Mutating an antibody Fv against hydrogenase maturation factor HypA

Target, bacterial HypA: MHEMSITRSIVETVEKEMDRAELTRLDKVRIRVGELTAVEPDVLRFCFETTIKGTRLEGAALDIEEVPLTGRCKDCGNSFRITAFESLCPKCKCTRIERTGGTELDIQSIEAY

Starting Fv, numbered sequentially along each chain: VH: EVQLVESGGGLIQPGGSLRLSCAASGFTLSDYDMSWVRQAPGKGLEWVSVIAGEFAKVYADSVKGRFTISRDNSKNTLYLQMSSLRAEDTAVYYCARGVDGALDYWGQGTMVTVSS VL: DIQMTQSPFTLSASVGDRVTITCRASQSISNKLNWYQQKPGKAPKLLIYAASKLQSGVPSRFSGSESGTDFTLTISSLQPEDFATYYCQQSYPRRSTFGQGTKVEIK

Backbone model:
Amino acid sequence: MHEMSITRSIVETVEKEMDRAELTRLDKVRIRVGELTAVEPDVLRFCFETTIKGTRLEGAALDIEEVPLTGRCKDCGNSFRITAFESLCPKCKCTRIERTGGTELDIQSIEAY
Amino acid sequence: EVQLVESGGGLIQPGGSLRLSCAASGFTLSDYDMSWVRQAPGKGLEWVSVIAGEFAKVYADSVKGRFTISRDNSKNTLYLQMSSLRAEDTAVYYCARGVDGALDYWGQGTMVTVSS
Amino acid sequence: DIQMTQSPFTLSASVGDRVTITCRASQSISNKLNWYQQKPGKAPKLLIYAASKLQSGVPSRFSGSESGTDFTLTISSLQPEDFATYYCQQSYPRRSTFGQGTKVEIK
Repeated sequence: MHEMSITRSIVETVEKEMDRAELTRLDKVRIRVGELTAVEPDVLRFCFETTIKGTRLEGAALDIEEVPLTGRCKDCGNSFRITAFESLCPKCKCTRIERTGGTELDIQSIEAY
Repeated sequence: EVQLVESGGGLIQPGGSLRLSCAASGFTLSDYDMSWVRQAPGKGLEWVSVIAGEFAKVYADSVKGRFTISRDNSKNTLYLQMSSLRAEDTAVYYCARGVDGALDYWGQGTMVTVSS
Repeated sequence: DIQMTQSPFTLSASVGDRVTITCRASQSISNKLNWYQQKPGKAPKLLIYAASKLQSGVPSRFSGSESGTDFTLTISSLQPEDFATYYCQQSYPRRSTFGQGTKVEIK
């Protein structure tokens, strides 16, 4: 499962950071998940809870920040949400759009002890 | 020359929010553990929070859930976002650079006053 | 959290005196104990780290020692610039606590 593979990577990365930082208890993991990743947050939460059960991470919260697909017009500088069918700036109608968000899949922070 | 400069302090009512900044120069902020330490007027030092390693954050129990430490490596700047402020949060807030837990450089501090 | 009990709270001394300040940890902290000096209106300054190691630029009249959970800062011959408040700090890797401070005053 895509979400289970992501979960195992998150848990491995968090455990390595905790070991390096000499932390023993995890309270919270905060991650960003971009709209383009097609990750289902509820499925990811389930995978996380299942994977950490019986481990030193048991009881930790998973906070998911969903990052919308956004862009910026290179001509007029307008910032807007990109929908599935729109590749034009809604203000000036140009096609030169720089993607500014939506592809994130990263650990933003952990709270630990 | 290593330098840390805090800013963003001021007078705020209880329940309010403030964001403190600490601009670092003379070193790369992400290479060190970075801490906030506060001192209420006429009182001793109280550790508040540290950001360690790549993304680990640790908080004193007195501020957990209300304060958020963060950094912006592109600006070489440390932040403390404070919310749900209380009178007991009134203090000078220092940022400090840590090496193995020892705080070898400190800023001048910024004053936060929480009063009705 | 690990509590650091610092004593005395206030100490009166003359220039030239040998001054001893102690901190006791509520549990073992190995050598993870640091000492700071703070003058009025100024930020703290690191003096001693790892219980006994002198920070660069700190005069050799300052020394630190440890015995179990008891830690001592010693000033061998007090100078006029040493009248200040001193703090110990346990440097538990990610959750630090300070002693209450010792104000060293002129007699």

All structures and outcomes here came from computational prediction, and none from an assay.

1. The first mutation was heavy alanine 52 to leucine, in CDR-H2, where the alanine only grazed target Glu17. Grafting it onto the starting design improved the predicted grip, and the variant became the parent. Leu52 rested against target Ala21 and Leu23, so added hydrophobic contact was the likely reason. Nearby, target Glu17 lost both a like-charge encounter with heavy Glu54 and a hydrogen bond to the heavy Phe55 backbone.

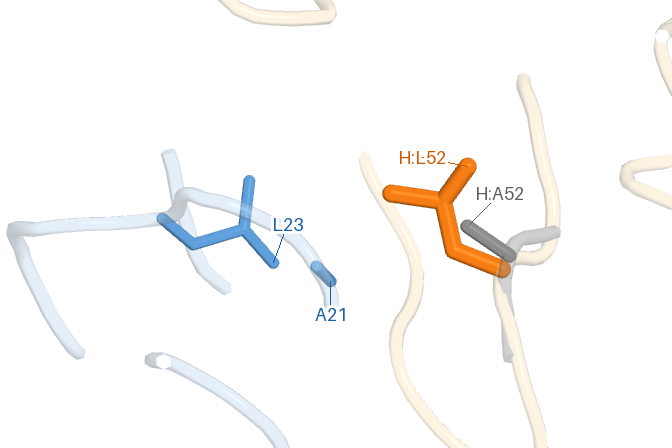
Heavy alanine 52 to leucine beside target Ala21 and Leu23, with the old side chain gray, the new one orange and the target blue. Throughout, dashed lines are the polar contacts of just the one model drawn; the text goes by what most predictions agree on, which may be fewer bonds.

2. Heavy phenylalanine 55 to lysine replaced a ring that spanned target helix residues Thr13 and Glu17 and strand residues Ile107, Ser109 and Ile110. This weakened predicted binding, so the parent stayed. Lysine kept the backbone pairing with Ile110 and hydrogen-bonded to the Ile107 backbone, but packed against Ile107 alone. One new polar bond apparently could not replace the ring's broad coverage.

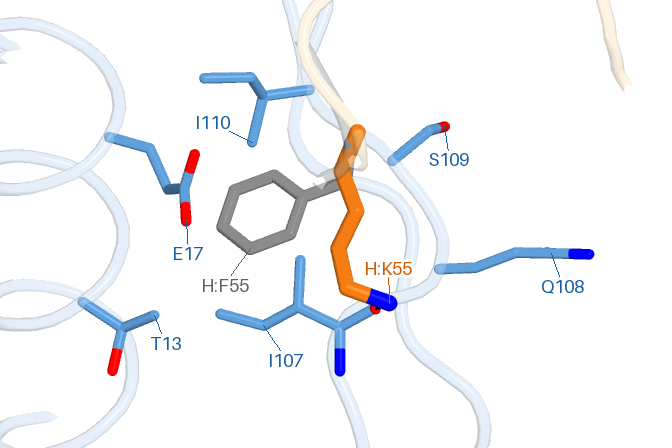
Heavy phenylalanine 55 to lysine, with target Thr13, Glu17 and Ile107 through Ile110.

3. This step combined heavy glycine 53 to arginine with heavy lysine 57 to tryptophan. The glycine had brushed target Glu17 and Arg20, while the lysine lay against Ser109 and paired backbones with Ile110 and Ala112. Against the parent, the prediction was far worse, and both were dropped. No reliable pose emerged, so crowding by two bulky side chains was only a guess.

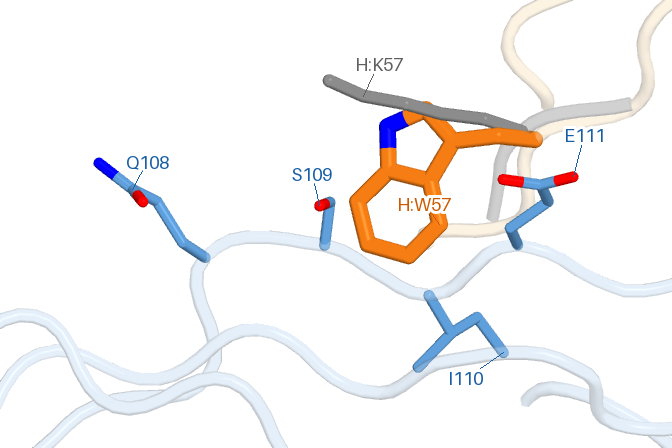
Heavy lysine 57 to tryptophan, overlaid on the parent's pose, with target Gln108 through Glu111.

4. Next came heavy leucine 52 to phenylalanine with light arginine 95 to lysine, in CDR-L3. The leucine had touched target Ala21 and Leu23, and the arginine sat against target Tyr113, near Arg25. With both introduced, the modelled complex was far weaker, and the parent stood. The variant could not be placed with confidence, leaving no contacts to explain the loss.

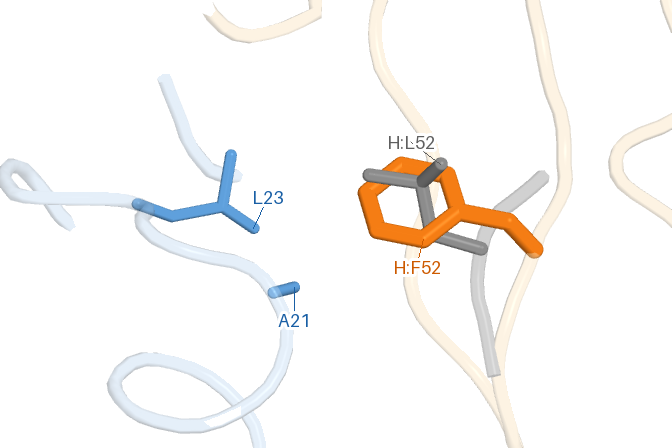
Heavy leucine 52 to phenylalanine, with target Ala21 and Leu23.

5. Heavy glutamate 54 to proline was paired with light arginine 94 to glutamine. The glutamate's backbone had hydrogen-bonded to target Glu17. The arginine had bonded to the target Ala21 backbone, formed a salt bridge with Glu22 and touched Leu23. Predicted binding got better, and both mutations joined the parent. Pro54 leaned on Glu17, while Gln94 kept only the Leu23 contact. Proline may have steadied the loop enough to offset the lost polar bonds, but neither mutation was tested alone.

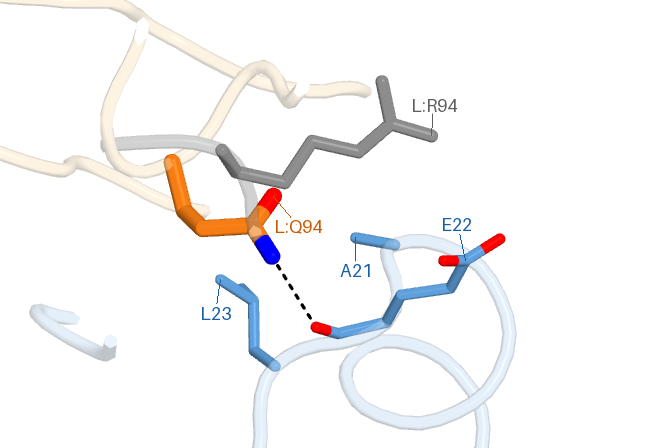
Light arginine 94 to glutamine, with target Ala21, Glu22 and Leu23.

6. Heavy phenylalanine 55 to isoleucine put a branched aliphatic group where the ring bridged the target's helix and strand. It left the predicted grip about unchanged, and phenylalanine stayed. Isoleucine lost target Thr13 but added Gln108 and held the other contacts, suggesting that this position did not need an aromatic ring.

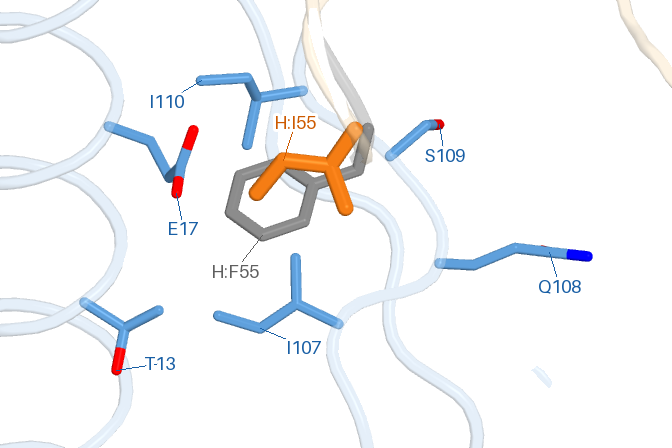
Heavy phenylalanine 55 to isoleucine, with target Thr13, Glu17 and Ile107 through Ile110.

7. Heavy phenylalanine 55 to glutamine offered a neutral amide to the same patch, around target Ile107 and Ile110. It greatly weakened computed binding and was discarded. The backbone bond to Ile110 survived, but packing shrank to Ser109 alone. A polar group was probably a poor partner for the two isoleucines, even without a charge.

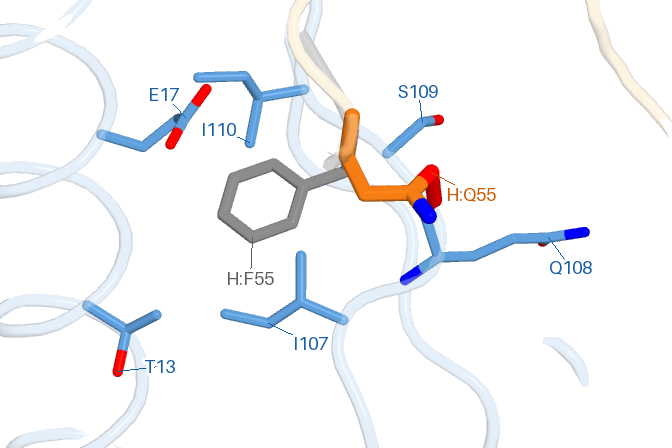
Heavy phenylalanine 55 to glutamine, with target Thr13, Glu17 and Ile107 through Ile110.

8. Heavy phenylalanine 55 to serine came with heavy valine 58 to isoleucine. The ring had covered the helix and strand patch, and the valine touched target Tyr113. The pair was predicted to be far worse than the parent and was not kept. There was no trustworthy pose. Losing the ring to a small polar residue was a plausible cause, though the two effects could not be separated.

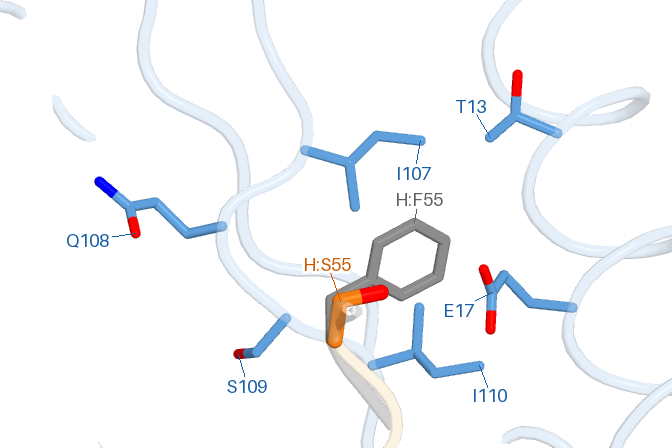
Heavy phenylalanine 55 to serine, with target Thr13, Glu17 and Ile107 through Ile110.

9. Heavy alanine 56 to asparagine and heavy lysine 57 to phenylalanine changed neighbours resting on target Ile110 and Ser109, respectively. When they went in, the predicted complex was much weaker, so the parent remained. Asn56 touched target Ile110 and Ala112 and bonded to the Ala112 backbone, while Phe57 lacked the lysine's backbone bond to Ala112. The pair may have disturbed the pairing along the target strand.

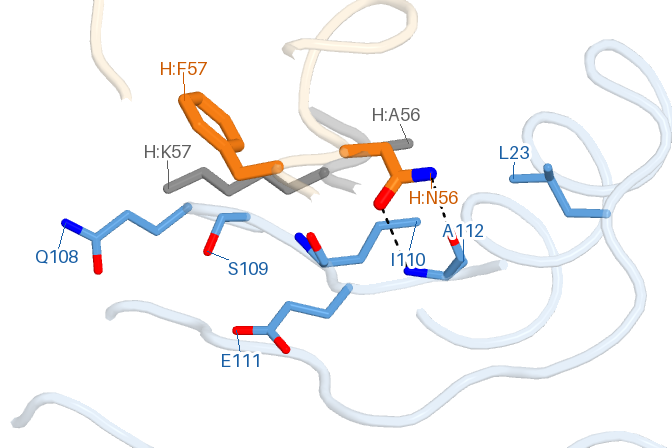
Heavy alanine 56 to asparagine and lysine 57 to phenylalanine, with target Leu23 and Gln108 through Ala112.

10. Heavy leucine 52 to isoleucine moved the branch point of the side chain facing target Ala21 and Leu23. Predicted binding stayed about where it was, and leucine was retained. Isoleucine only skimmed target Arg20 and Ala21, so the contacts did not explain the tie. Similar size and hydrophobicity may have mattered more than exact packing.

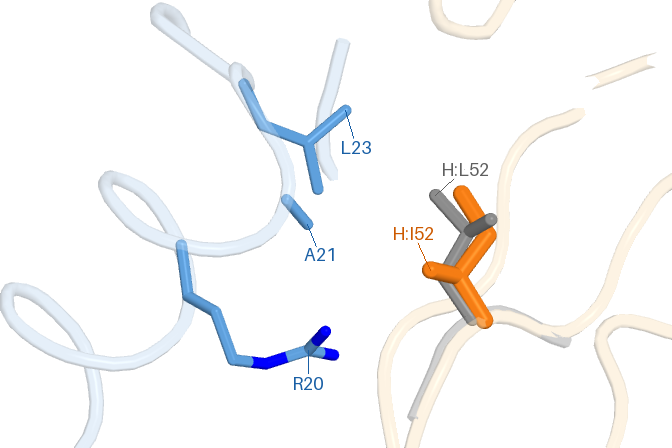
Heavy leucine 52 to isoleucine, with target Arg20, Ala21 and Leu23.

11. Heavy tyrosine 59 to leucine replaced a ring lying against target Glu111. Modelled binding went down relative to the parent, which kept its tyrosine. Leucine still touched Glu111, and heavy Val58 even gained contact with target Leu23, so no lost contact explained the result. Perhaps a flat ring covered the glutamate's side chain better.

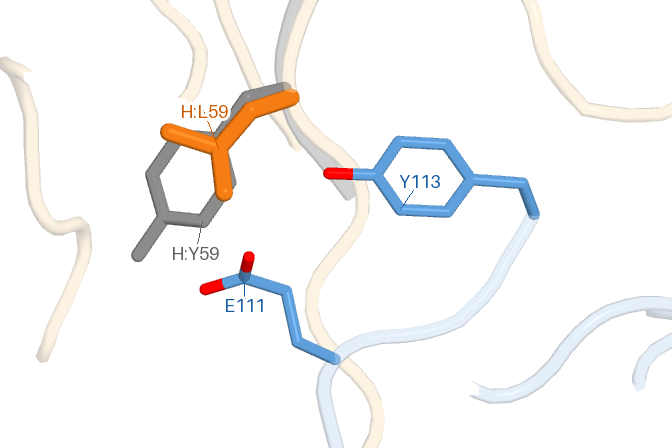
Heavy tyrosine 59 to leucine, with target Glu111 and Tyr113.

12. Heavy leucine 52 to aspartate and heavy phenylalanine 55 to tyrosine added polarity opposite target Ala21 and Leu23 and at the Ile107 and Ile110 patch. Together they loosened the predicted grip sharply and were dropped. Tyr55 kept the ring's contacts, whereas Asp52 traded its packing for a salt bridge and a backbone hydrogen bond with target Arg20. That pointed toward the aspartate, without clearing the tyrosine's hydroxyl.

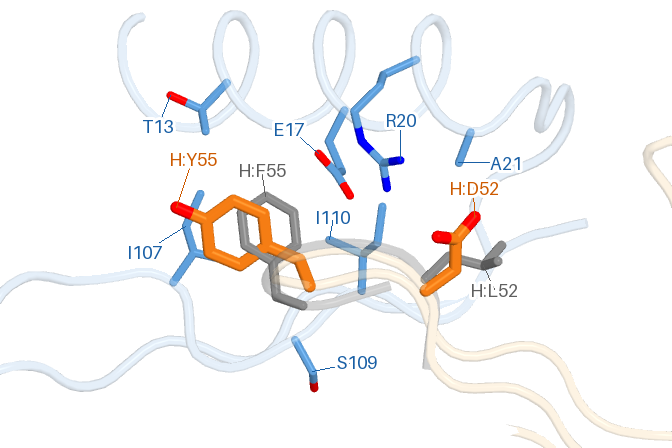
Heavy leucine 52 to aspartate and phenylalanine 55 to tyrosine, with target residues including Arg20, Ala21, Ile107 and Ile110.

13. Heavy leucine 52 to arginine brought a positive charge to the contact with target Ala21 and Leu23. It weakened expected binding severely, and the parent stayed. Arginine made only glancing contact with those residues and Glu17. A long, charged side chain seemed ill suited to this small nonpolar surface.

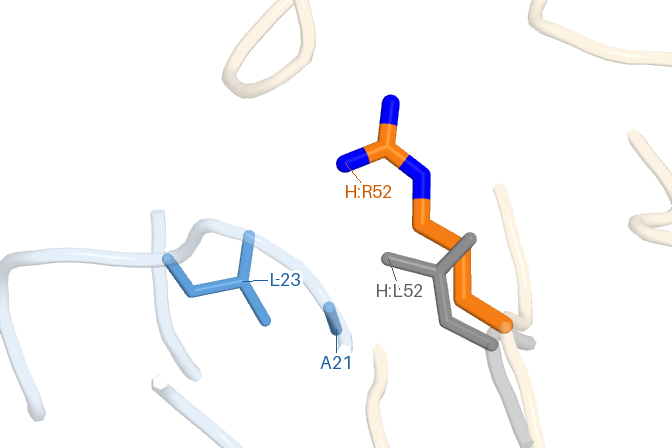
Heavy leucine 52 to arginine, with target Ala21 and Leu23.

14. Heavy phenylalanine 55 to leucine and heavy alanine 56 to valine changed two residues that both touched target Ile110. The prediction was worse than for the parent, and neither was kept. Both still reached Ile110, but Leu55 lost target Thr13, Glu17 and Ser109. Heavy Leu52 also came off target Leu23, and heavy Pro54 off Glu17, suggesting that the loop sat less snugly.

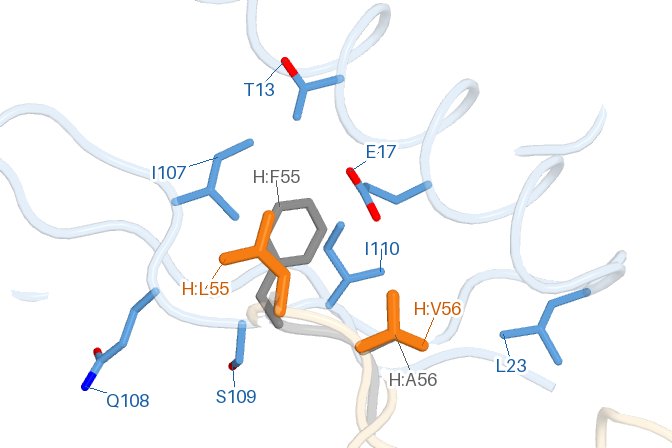
Heavy phenylalanine 55 to leucine and alanine 56 to valine, with target Thr13, Glu17, Leu23 and Ile107 through Ile110.

15. Heavy glycine 53 to proline constrained a residue that scarcely reached target Glu17 and Arg20. Computed binding stayed roughly level, so glycine remained. Pro53 made a backbone hydrogen bond to Arg20, while heavy Leu52 lost target Leu23 and heavy Phe55 lost target Thr13. The gain and losses may have cancelled.

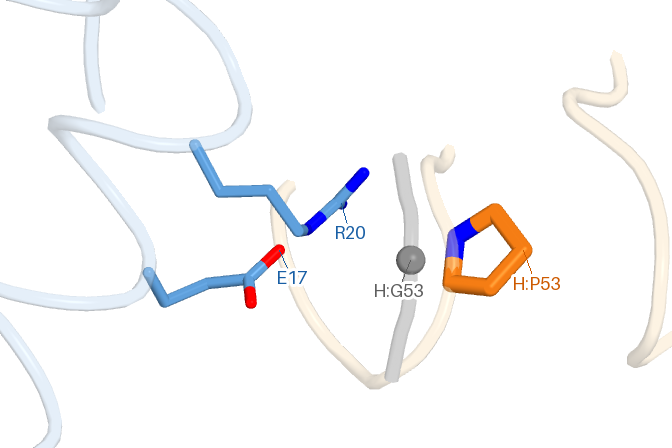
Heavy glycine 53 to proline, with target Glu17 and Arg20.

16. Heavy phenylalanine 55 to leucine was then made alone, at the ring's site across the target helix and strand. Predicted binding was essentially flat, and the parent was unchanged. Leucine touched target Glu17 and Ile107 and kept the Ile110 backbone bond, while the heavy Leu52 backbone gained a bond to target Arg20. The loss in step 14 therefore probably came from the valine, alone or in combination.

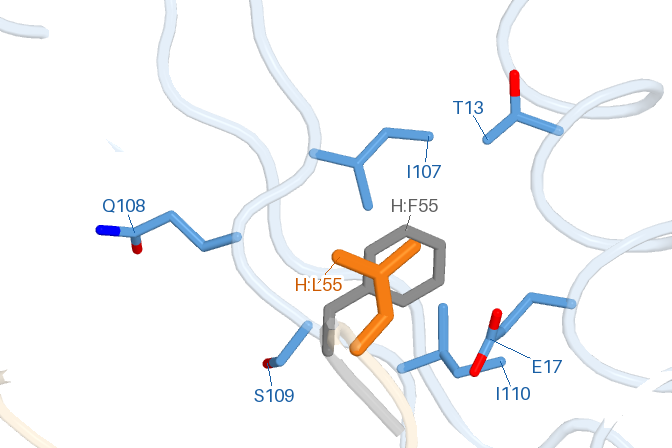
Heavy phenylalanine 55 to leucine, with target Thr13, Glu17 and Ile107 through Ile110.

17. Heavy lysine 57 to arginine preserved the charge of the residue that lay on target Ser109 and paired with Ile110 and Ala112. The modelled complex was little different, and the mutation was not adopted. Arginine made the same contacts, as might be expected of another long, basic side chain.

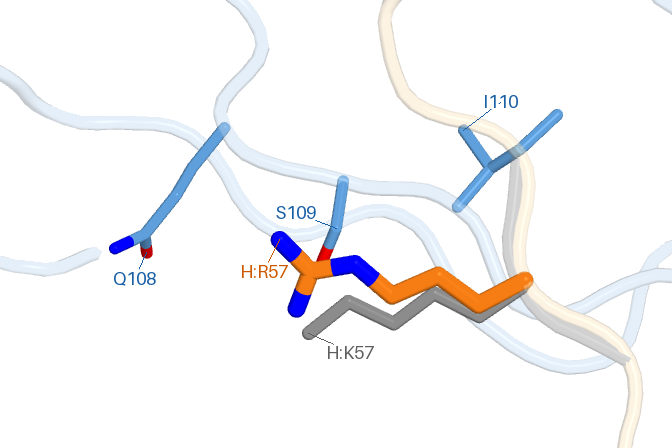
Heavy lysine 57 to arginine, with target Gln108, Ser109 and Ile110.

18. Heavy lysine 57 to leucine removed the charge beside target Ser109. Predicted binding went up, and the mutation was kept. Leucine held the same Ser109 contact and both backbone bonds, so the contacts alone did not explain the gain. A shorter, uncharged side chain may have cost less to desolvate and hold still than lysine or arginine.

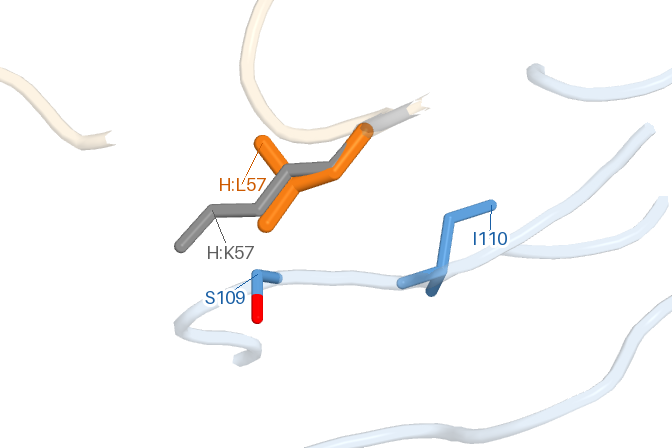
Heavy lysine 57 to leucine, with target Ser109 and Ile110.

The best design came from step 18 and was predicted to bind far better than the start. It carried heavy Leu52, Pro54 and Leu57, plus light Gln94: VH: EVQLVESGGGLIQPGGSLRLSCAASGFTLSDYDMSWVRQAPGKGLEWVSVILGPFALVYADSVKGRFTISRDNSKNTLYLQMSSLRAEDTAVYYCARGVDGALDYWGQGTMVTVSS VL: DIQMTQSPFTLSASVGDRVTITCRASQSISNKLNWYQQKPGKAPKLLIYAASKLQSGVPSRFSGSESGTDFTLTISSLQPEDFATYYCQQSYPQRSTFGQGTKVEIK

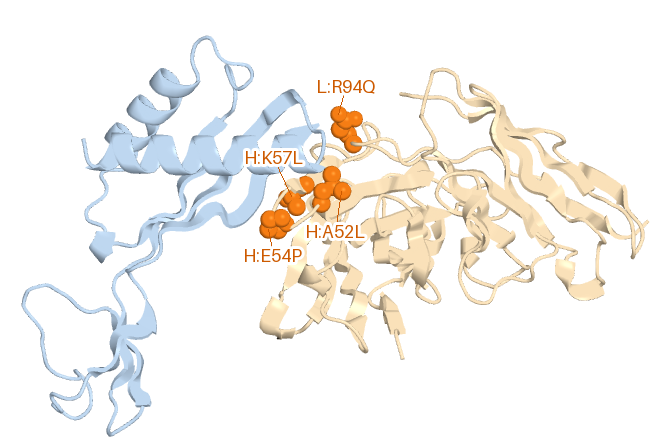
The whole final complex, with HypA pale blue, the Fv pale orange and the side chains that differ from the start as orange spheres.

Overall, the predictions favored an interface carried by heavy CDR-H2, with the backbones of positions 55 and 57 paired to the target strand at Ile110 and Ala112. Heavy 52 did best with a medium aliphatic side chain, leucine or isoleucine, near target Ala21. Heavy 55 needed a sizeable hydrophobic group, with phenylalanine, isoleucine and leucine about equal. Leucine beat the basic residues at heavy 57, and tyrosine beat leucine at heavy 59. Heavy Pro54 and light Gln94 were favored as a pair. Around this core, heavy Val58 and Lys64 and light Gln94 and Arg95 gathered on target Tyr113, and heavy Lys64 formed a salt bridge with target Asp27, though none of these was tested singly.

The predictions argued against charge at heavy 52 and against lysine or glutamine at heavy 55. They also disfavored enlarging heavy Ala56 or placing an aromatic ring at heavy 57, although those two warnings rested only on double mutants.